Side-chain substitutions in a nanobody against streptomycin 3''-adenylyltransferase

The starting design was a 122-residue nanobody (VHH) modelled against a largely helical site on streptomycin 3''-adenylyltransferase. All structures and outcomes here were computed, so every statement about binding is a prediction from a modelled interface, not a measurement.

Target sequence: MGDERNVLLTLARMWRTLVTGEFVSKDVAADWAAARLPAIQAAVLADARETYLRGGEEDWRNRQQELQLTVSSLHDCVLMNL

Starting nanobody: QVQLQESGGGSVQPGGSLTLSCAASGYTSSIYSIGWFRQAPGKENEGVAAIAISTGFATYADSVKGRFTISRDNAKDTVYLRMNSLKPEDTAIYYCASKDKRYLRRGRYLYWGQGTQVTVSS

Backbone model:
Amino acid sequence: MGDERNVLLTLARMWRTLVTGEFVSKDVAADWAAARLPAIQAAVLADARETYLRGGEEDWRNRQQELQLTVSSLHDCVLMNL
Amino acid sequence: QVQLQESGGGSVQPGGSLTLSCAASGYTSSIYSIGWFRQAPGKENEGVAAIAISTGFATYADSVKGRFTISRDNAKDTVYLRMNSLKPEDTAIYYCASKDKRYLRRGRYLYWGQGTQVTVSS
């Protein structure tokens, strides 16, 4: 608990860096990654990006399945580009 | 709890095509995704493509995009890797592996097949 936003944004940035060779801010990487994910997972990542920019906190308690699917997709995207 | 068996490997000339199959058995309802990995002589194991079983979301290594297609047949518990426009650098042992719904943190592929050889040479 509390790590979920950081996991999502770090994986997105890793993925962006591996594919493009550019190291960008987490919010830029999140936008880039969200455009490349299924809609529900894109929305999870967009919510993580929004709270990152504002400094707020997400409530993931009712979204655990969506969160795990999004993390797993991002992990696969990173893994396939290592 | 999950067993994976690859098939469909072989030798082809550059520009040729092969389709690999990954047949899953055992506790297949636990499978979240199946990925294809390959290892060429003297090189490290690398990811090729993965597909999430429930959604069909697929991701590919940059080196195979546009040439390889991963697909699923959930009724048969089988995943396919259609490889077109094969190049000598695609020569490798290809493995399928599965990610379990119960261990999605860290994204580890826990169950692995034995591998099938793909050789691309004139």

Residues are numbered sequentially along each chain, not by an antibody scheme. The nanobody lay along the target's helical stretch from Q68 to M80. In CDR3, K99 formed a salt bridge with target D76 and hydrogen bonds with S72, Y109 hydrogen-bonded to D76 and touched L79, and L104 rested against Q68 and S72. Y32 in CDR1 met target L69 and S72. In CDR2, F57 covered target L37, P38, S73 and C77, while T59 lay against D76, C77 and M80. The nanobody's A50 and framework F37 also reached target M80.

Each trial made substitutions in the best design so far, called the parent.

1. K99R + R105L gave a better predicted binder and became the parent. R99 kept the salt bridge to target D76 and the hydrogen bond to the S72 backbone. R105 had made no steady contact, whereas leucine settled against target Q68 and V71. That new nonpolar contact was a plausible source of the gain, although the two substitutions were not tested apart.

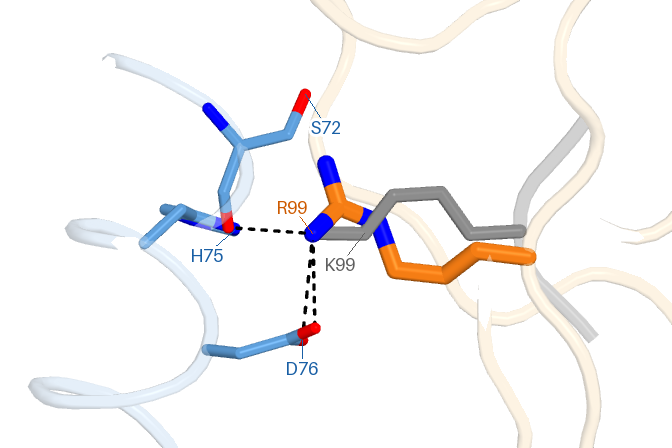
K99R near target S72, H75 and D76, with the old side chain gray, the new one orange and target residues blue. The close-ups each come from a single predicted structure, whose polar contacts are dashed; the discussion ignores those that don't recur across predictions.

2. S33R + Y109S was predicted to bind far worse, and the model could not place it reliably. In the parent, both S33 and Y109 hydrogen-bonded to target D76. Arginine might have complemented that acid but needed much more room than serine, while S109 lacked the ring that had reached target L79. Either could have been responsible.

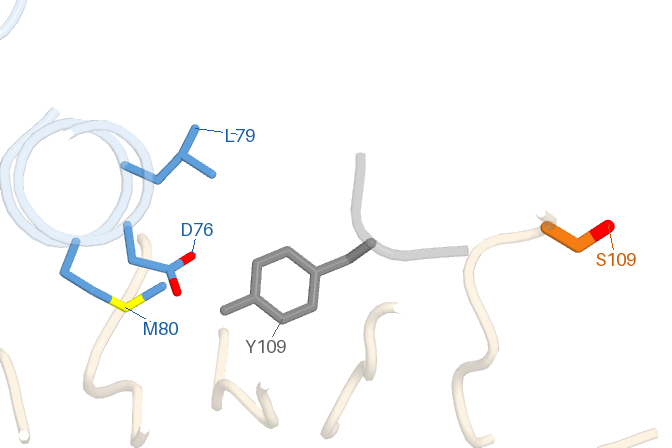
Y109S overlaid on the parent's pose, with target D76, L79 and M80.

3. S33P + T59I + R99K came out far behind in the prediction, with no dependable binding geometry. All three positions had contacted target D76. Proline removed the hydroxyl of S33, isoleucine replaced that of T59 with extra hydrocarbon, and lysine shortened the salt-bridge partner. Lysine had served in the starting design, which cast more suspicion on the other two.

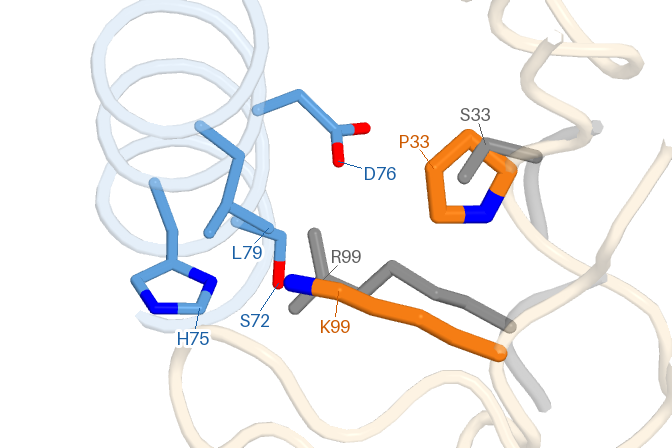
R99K and S33P overlaid on the parent's pose, with target S72, H75, D76 and L79.

4. T59K made the modelled interaction far weaker, leaving the nanobody's position uncertain. Threonine had fitted against target D76, C77 and M80. A long, charged side chain probably could not be accommodated in this partly nonpolar spot, even with an acid nearby.

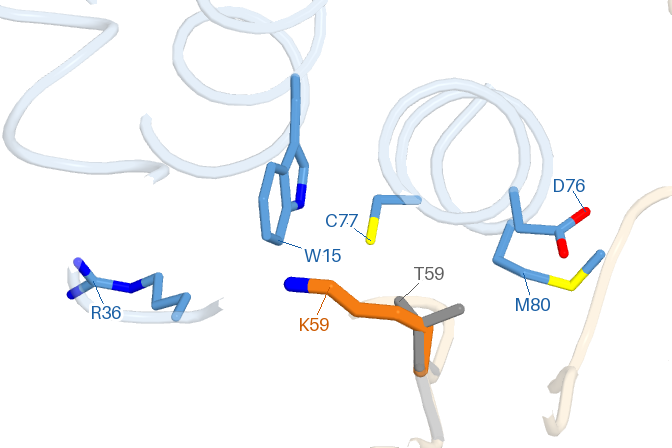
T59K overlaid on the parent's pose, with target R36, D76, C77 and M80 among the residues drawn.

5. R99K + K101R was a far poorer predicted binder and did not dock convincingly. R99 had bridged to target D76, and K101 had made no steady contact. Both substitutions preserved positive charge, and the contacts did not explain so large a loss.

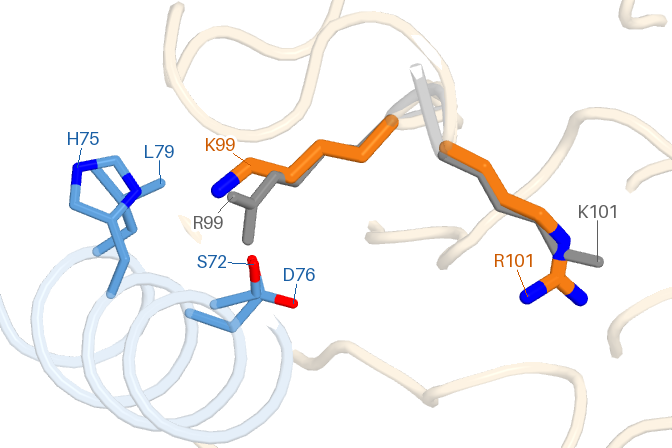
R99K and K101R overlaid on the parent's pose, with target S72, H75, D76 and L79.

6. Y32H was predicted to bind worse. Tyrosine had rested against target L69 and S72, which the smaller histidine only grazed. Elsewhere, nanobody T55 gained contact with L69, but a backbone hydrogen bond from nanobody D62 to target N81 disappeared. Histidine seemingly gave up close contact without supplying a hydrogen bond in exchange.

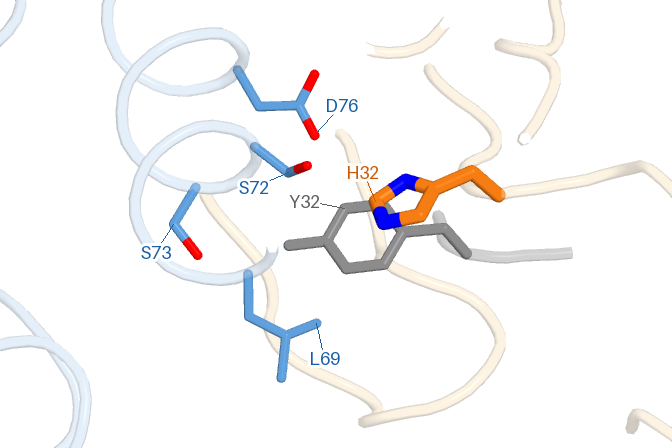
Y32H with target L69, S72, S73 and D76.

7. T59F left the design far behind in the prediction, without a well-defined complex. Phenylalanine might have suited target C77 and M80 chemically, yet it fared as lysine had. The failure of two such different large residues suggested that space at position 59 was limited.

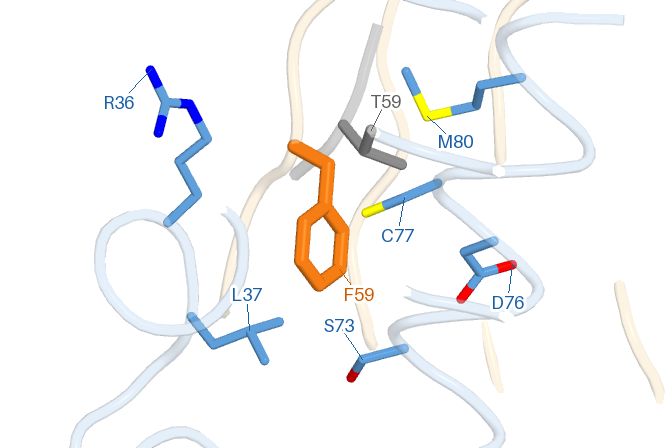
T59F overlaid on the parent's pose, with target S73, D76, C77 and M80 among the residues drawn.

8. F57H + T59Y gave a far weaker modelled interaction and no trustworthy placement. Histidine put a smaller, more polar ring where F57 had covered target L37, P38, S73 and C77. Tyrosine again enlarged position 59, which alone might have sufficed, so the effect of histidine remained unknown.

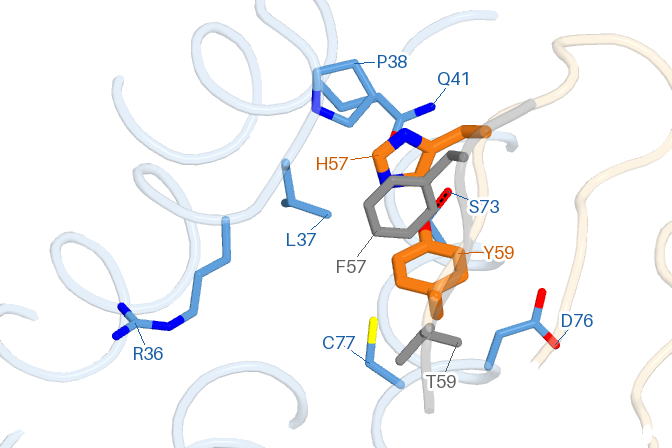
T59Y and F57H overlaid on the parent's pose, with target L37, P38, S73, D76 and C77 among the residues drawn.

9. F57W + L105I came out about level in the prediction, and the parent was kept. Tryptophan reached the same target residues as phenylalanine, suggesting that this patch accepted a larger aromatic ring. Isoleucine kept the contact with target Q68 but lost V71. Small opposing effects could have cancelled.

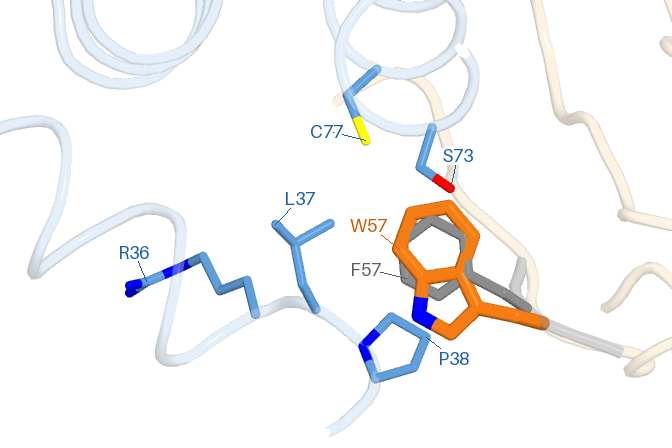
F57W with target R36, L37, P38, S73 and C77.

10. Y109W was predicted to bind far worse, and no reliable arrangement emerged. Tyrosine had hydrogen-bonded to target D76 and leaned on L79. Tryptophan removed the hydroxyl and widened the ring, so either the missing bond or the added bulk could have mattered.

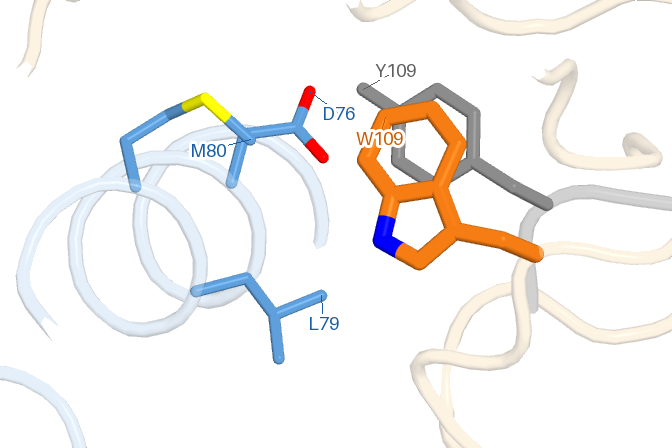
Y109W overlaid on the parent's pose, with target D76, L79 and M80.

11. Y109F strengthened the modelled interaction and was carried forward. Phenylalanine also gave up the hydrogen bond to target D76, but it kept L79 and reached M80. The hydroxyl was therefore dispensable, and tryptophan had more likely failed through its shape. A plain benzene ring appeared to suit these nonpolar neighbours.

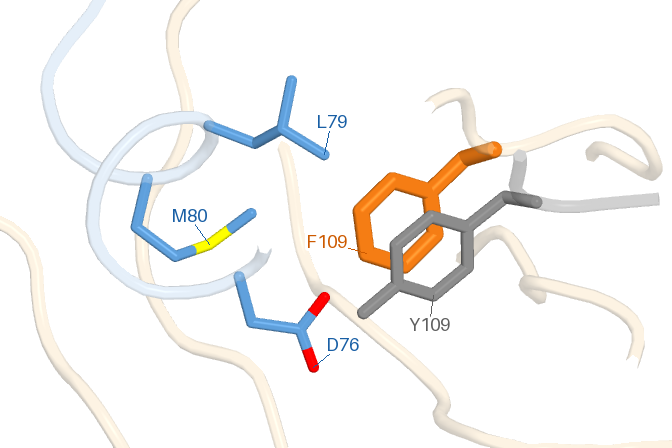
Y109F with target D76, L79 and M80.

12. Y32D + T55N + L104R came out ahead in the prediction and became the parent. D32 hydrogen-bonded to target S72, which tyrosine had simply rested against. R104 lay along target Q68, L69 and S72, whereas leucine had by then only brushed the helix. Position 55 traded a faint contact with target L69 for faint ones with P38 and Q41. Nanobody L105 also gained contact with Q68 and V71 and a backbone hydrogen bond to H75, while the D62 bond to target N81 and the F109 contact with M80 were lost. No single substitution could be credited.

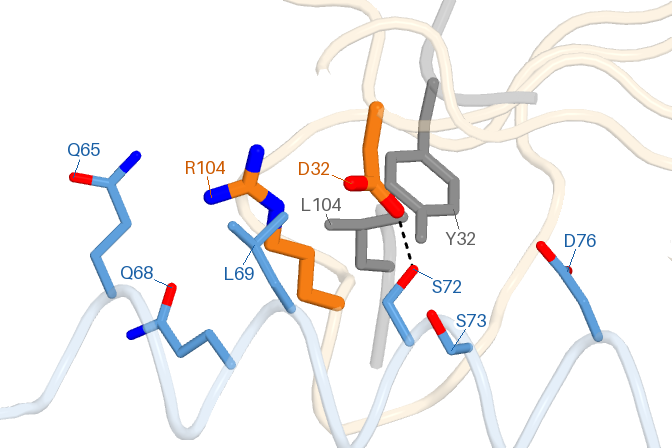
L104R and Y32D with target Q65, Q68, L69, S72, S73 and D76.

13. S33P + N55D was a far poorer predicted binder, with its orientation unresolved. Proline could not reproduce the hydrogen bond from S33 to target D76, and aspartate added a charge where N55 had skimmed target P38 and Q41. Every replacement of S33 had now accompanied a large loss, though always alongside other substitutions.

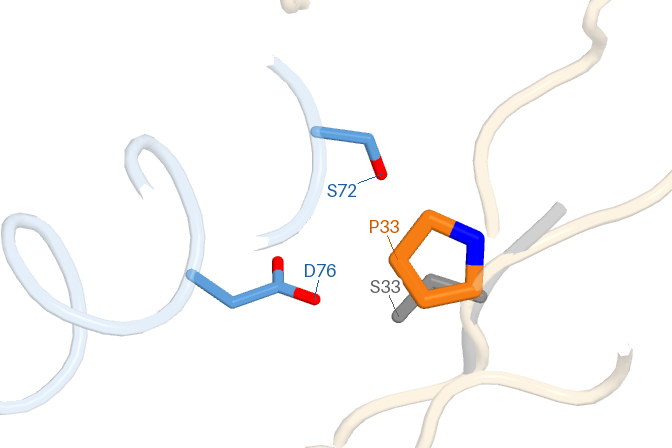
S33P overlaid on the parent's pose, with target S72 and D76.

14. L105W was predicted to bind better and was retained. Tryptophan preserved leucine's contacts with target Q68 and V71 and the backbone hydrogen bond to H75, and it extended to E4, V7 and L67. As a lone substitution, it gave good evidence that this largely nonpolar surface had room for a broad ring.

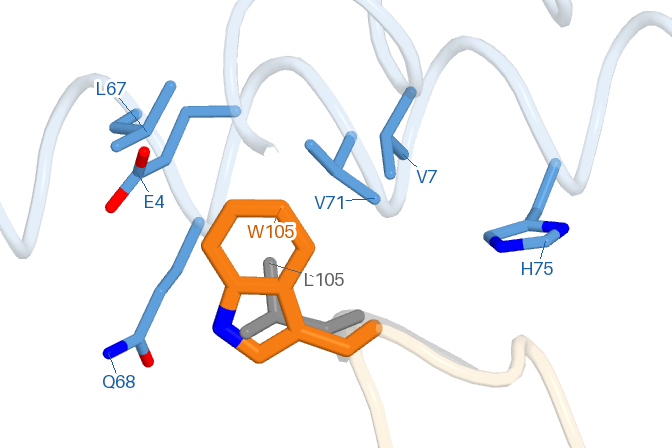
L105W with target E4, V7, L67, Q68, V71 and H75.

15. R99K + R106N made the modelled interaction stronger, and the variant became the parent. R99 had retained only its salt bridge to target D76, while lysine kept that bridge and added hydrogen bonds to the side chain and backbone of S72. Position 106 hardly met target H75 before or after. Nanobody N55 gained a hydrogen bond to target Q41 and F109 gained contact with D76, although D32 now sat close to that like-charged residue. R99K had also featured in trials 3 and 5, so its effect apparently depended on the accompanying residues.

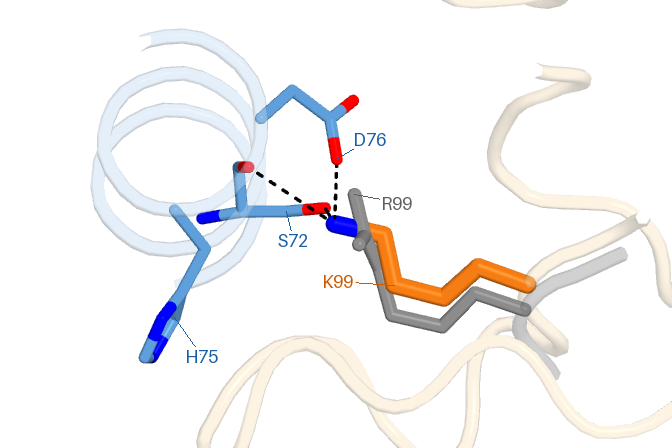
R99K with target S72, H75 and D76.

16. F57L was predicted to bind far worse. Of the target residues under the phenylalanine ring, leucine held only P38, losing L37, S73 and C77. The N55 bond to target Q41 and the T59 contact with D76 also vanished, as did the close approach of D32 to D76. Hydrophobicity alone seemed insufficient here without the breadth of an aromatic ring.

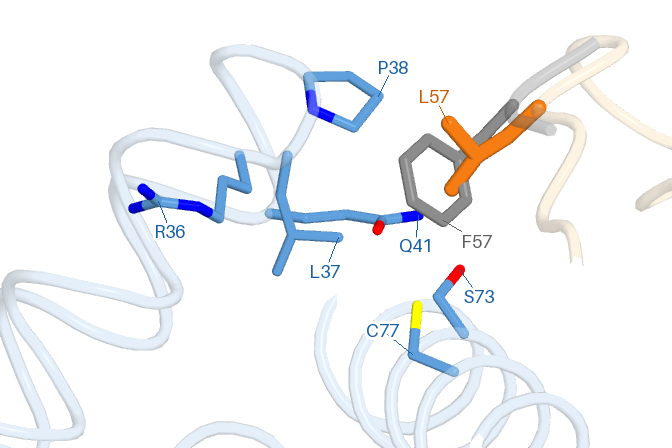
F57L with target R36, L37, P38, Q41, S73 and C77.

17. D32Y + K99I fell far behind in the prediction and could not be positioned with confidence. Tyrosine removed the like-charge pairing with target D76, but also aspartate's hydrogen bond to S72. Isoleucine could supply neither lysine's salt bridge nor its hydrogen bonds. Since earlier parents had tolerated Y32, K99I was the likelier cause.

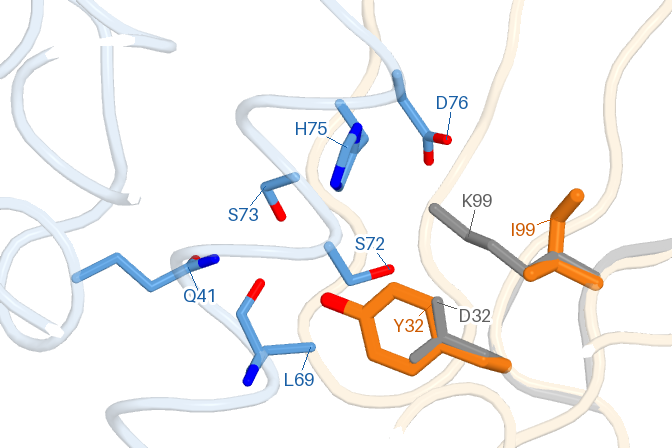
K99I and D32Y overlaid on the parent's pose, with target L69, S72, S73, H75 and D76 among the residues drawn.

The best design was that of trial 15, a far better predicted binder than the start, with a confidently modelled interface. It carried Y32D + T55N + L104R + R105W + R106N + Y109F, and position 99 had returned to lysine.

Final nanobody: QVQLQESGGGSVQPGGSLTLSCAASGYTSSIDSIGWFRQAPGKENEGVAAIAISNGFATYADSVKGRFTISRDNAKDTVYLRMNSLKPEDTAIYYCASKDKRYRWNGRFLYWGQGTQVTVSS

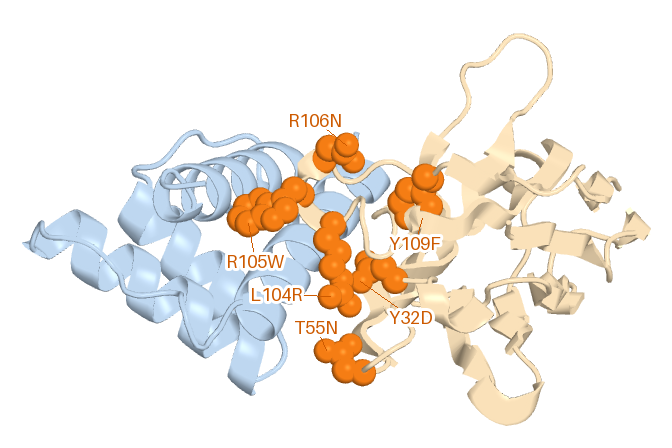
The final complex, with the target pale blue, the nanobody pale orange and side chains that differ from the start as orange spheres.

The predictions favored a polar centre around target S72 and D76, served by a positive side chain at nanobody position 99 and a small hydrogen-bonding serine at 33. Around it they favored aromatic rings matched to each patch: tryptophan at 105 over target V7, L67 and V71, phenylalanine or perhaps tryptophan at 57 over L37, P38 and C77, and phenylalanine at 109 beside L79. Compact threonine suited position 59, against target C77 and M80. D32, N55 and R104 added contacts, although their benefit was seen only as a group.

The changes to avoid, on these predictions, were large residues at 59, leucine at 57, tryptophan at 109 and histidine at 32. Replacing S33 or removing the charge at 99 also looked unfavorable, though each was tested only in combination.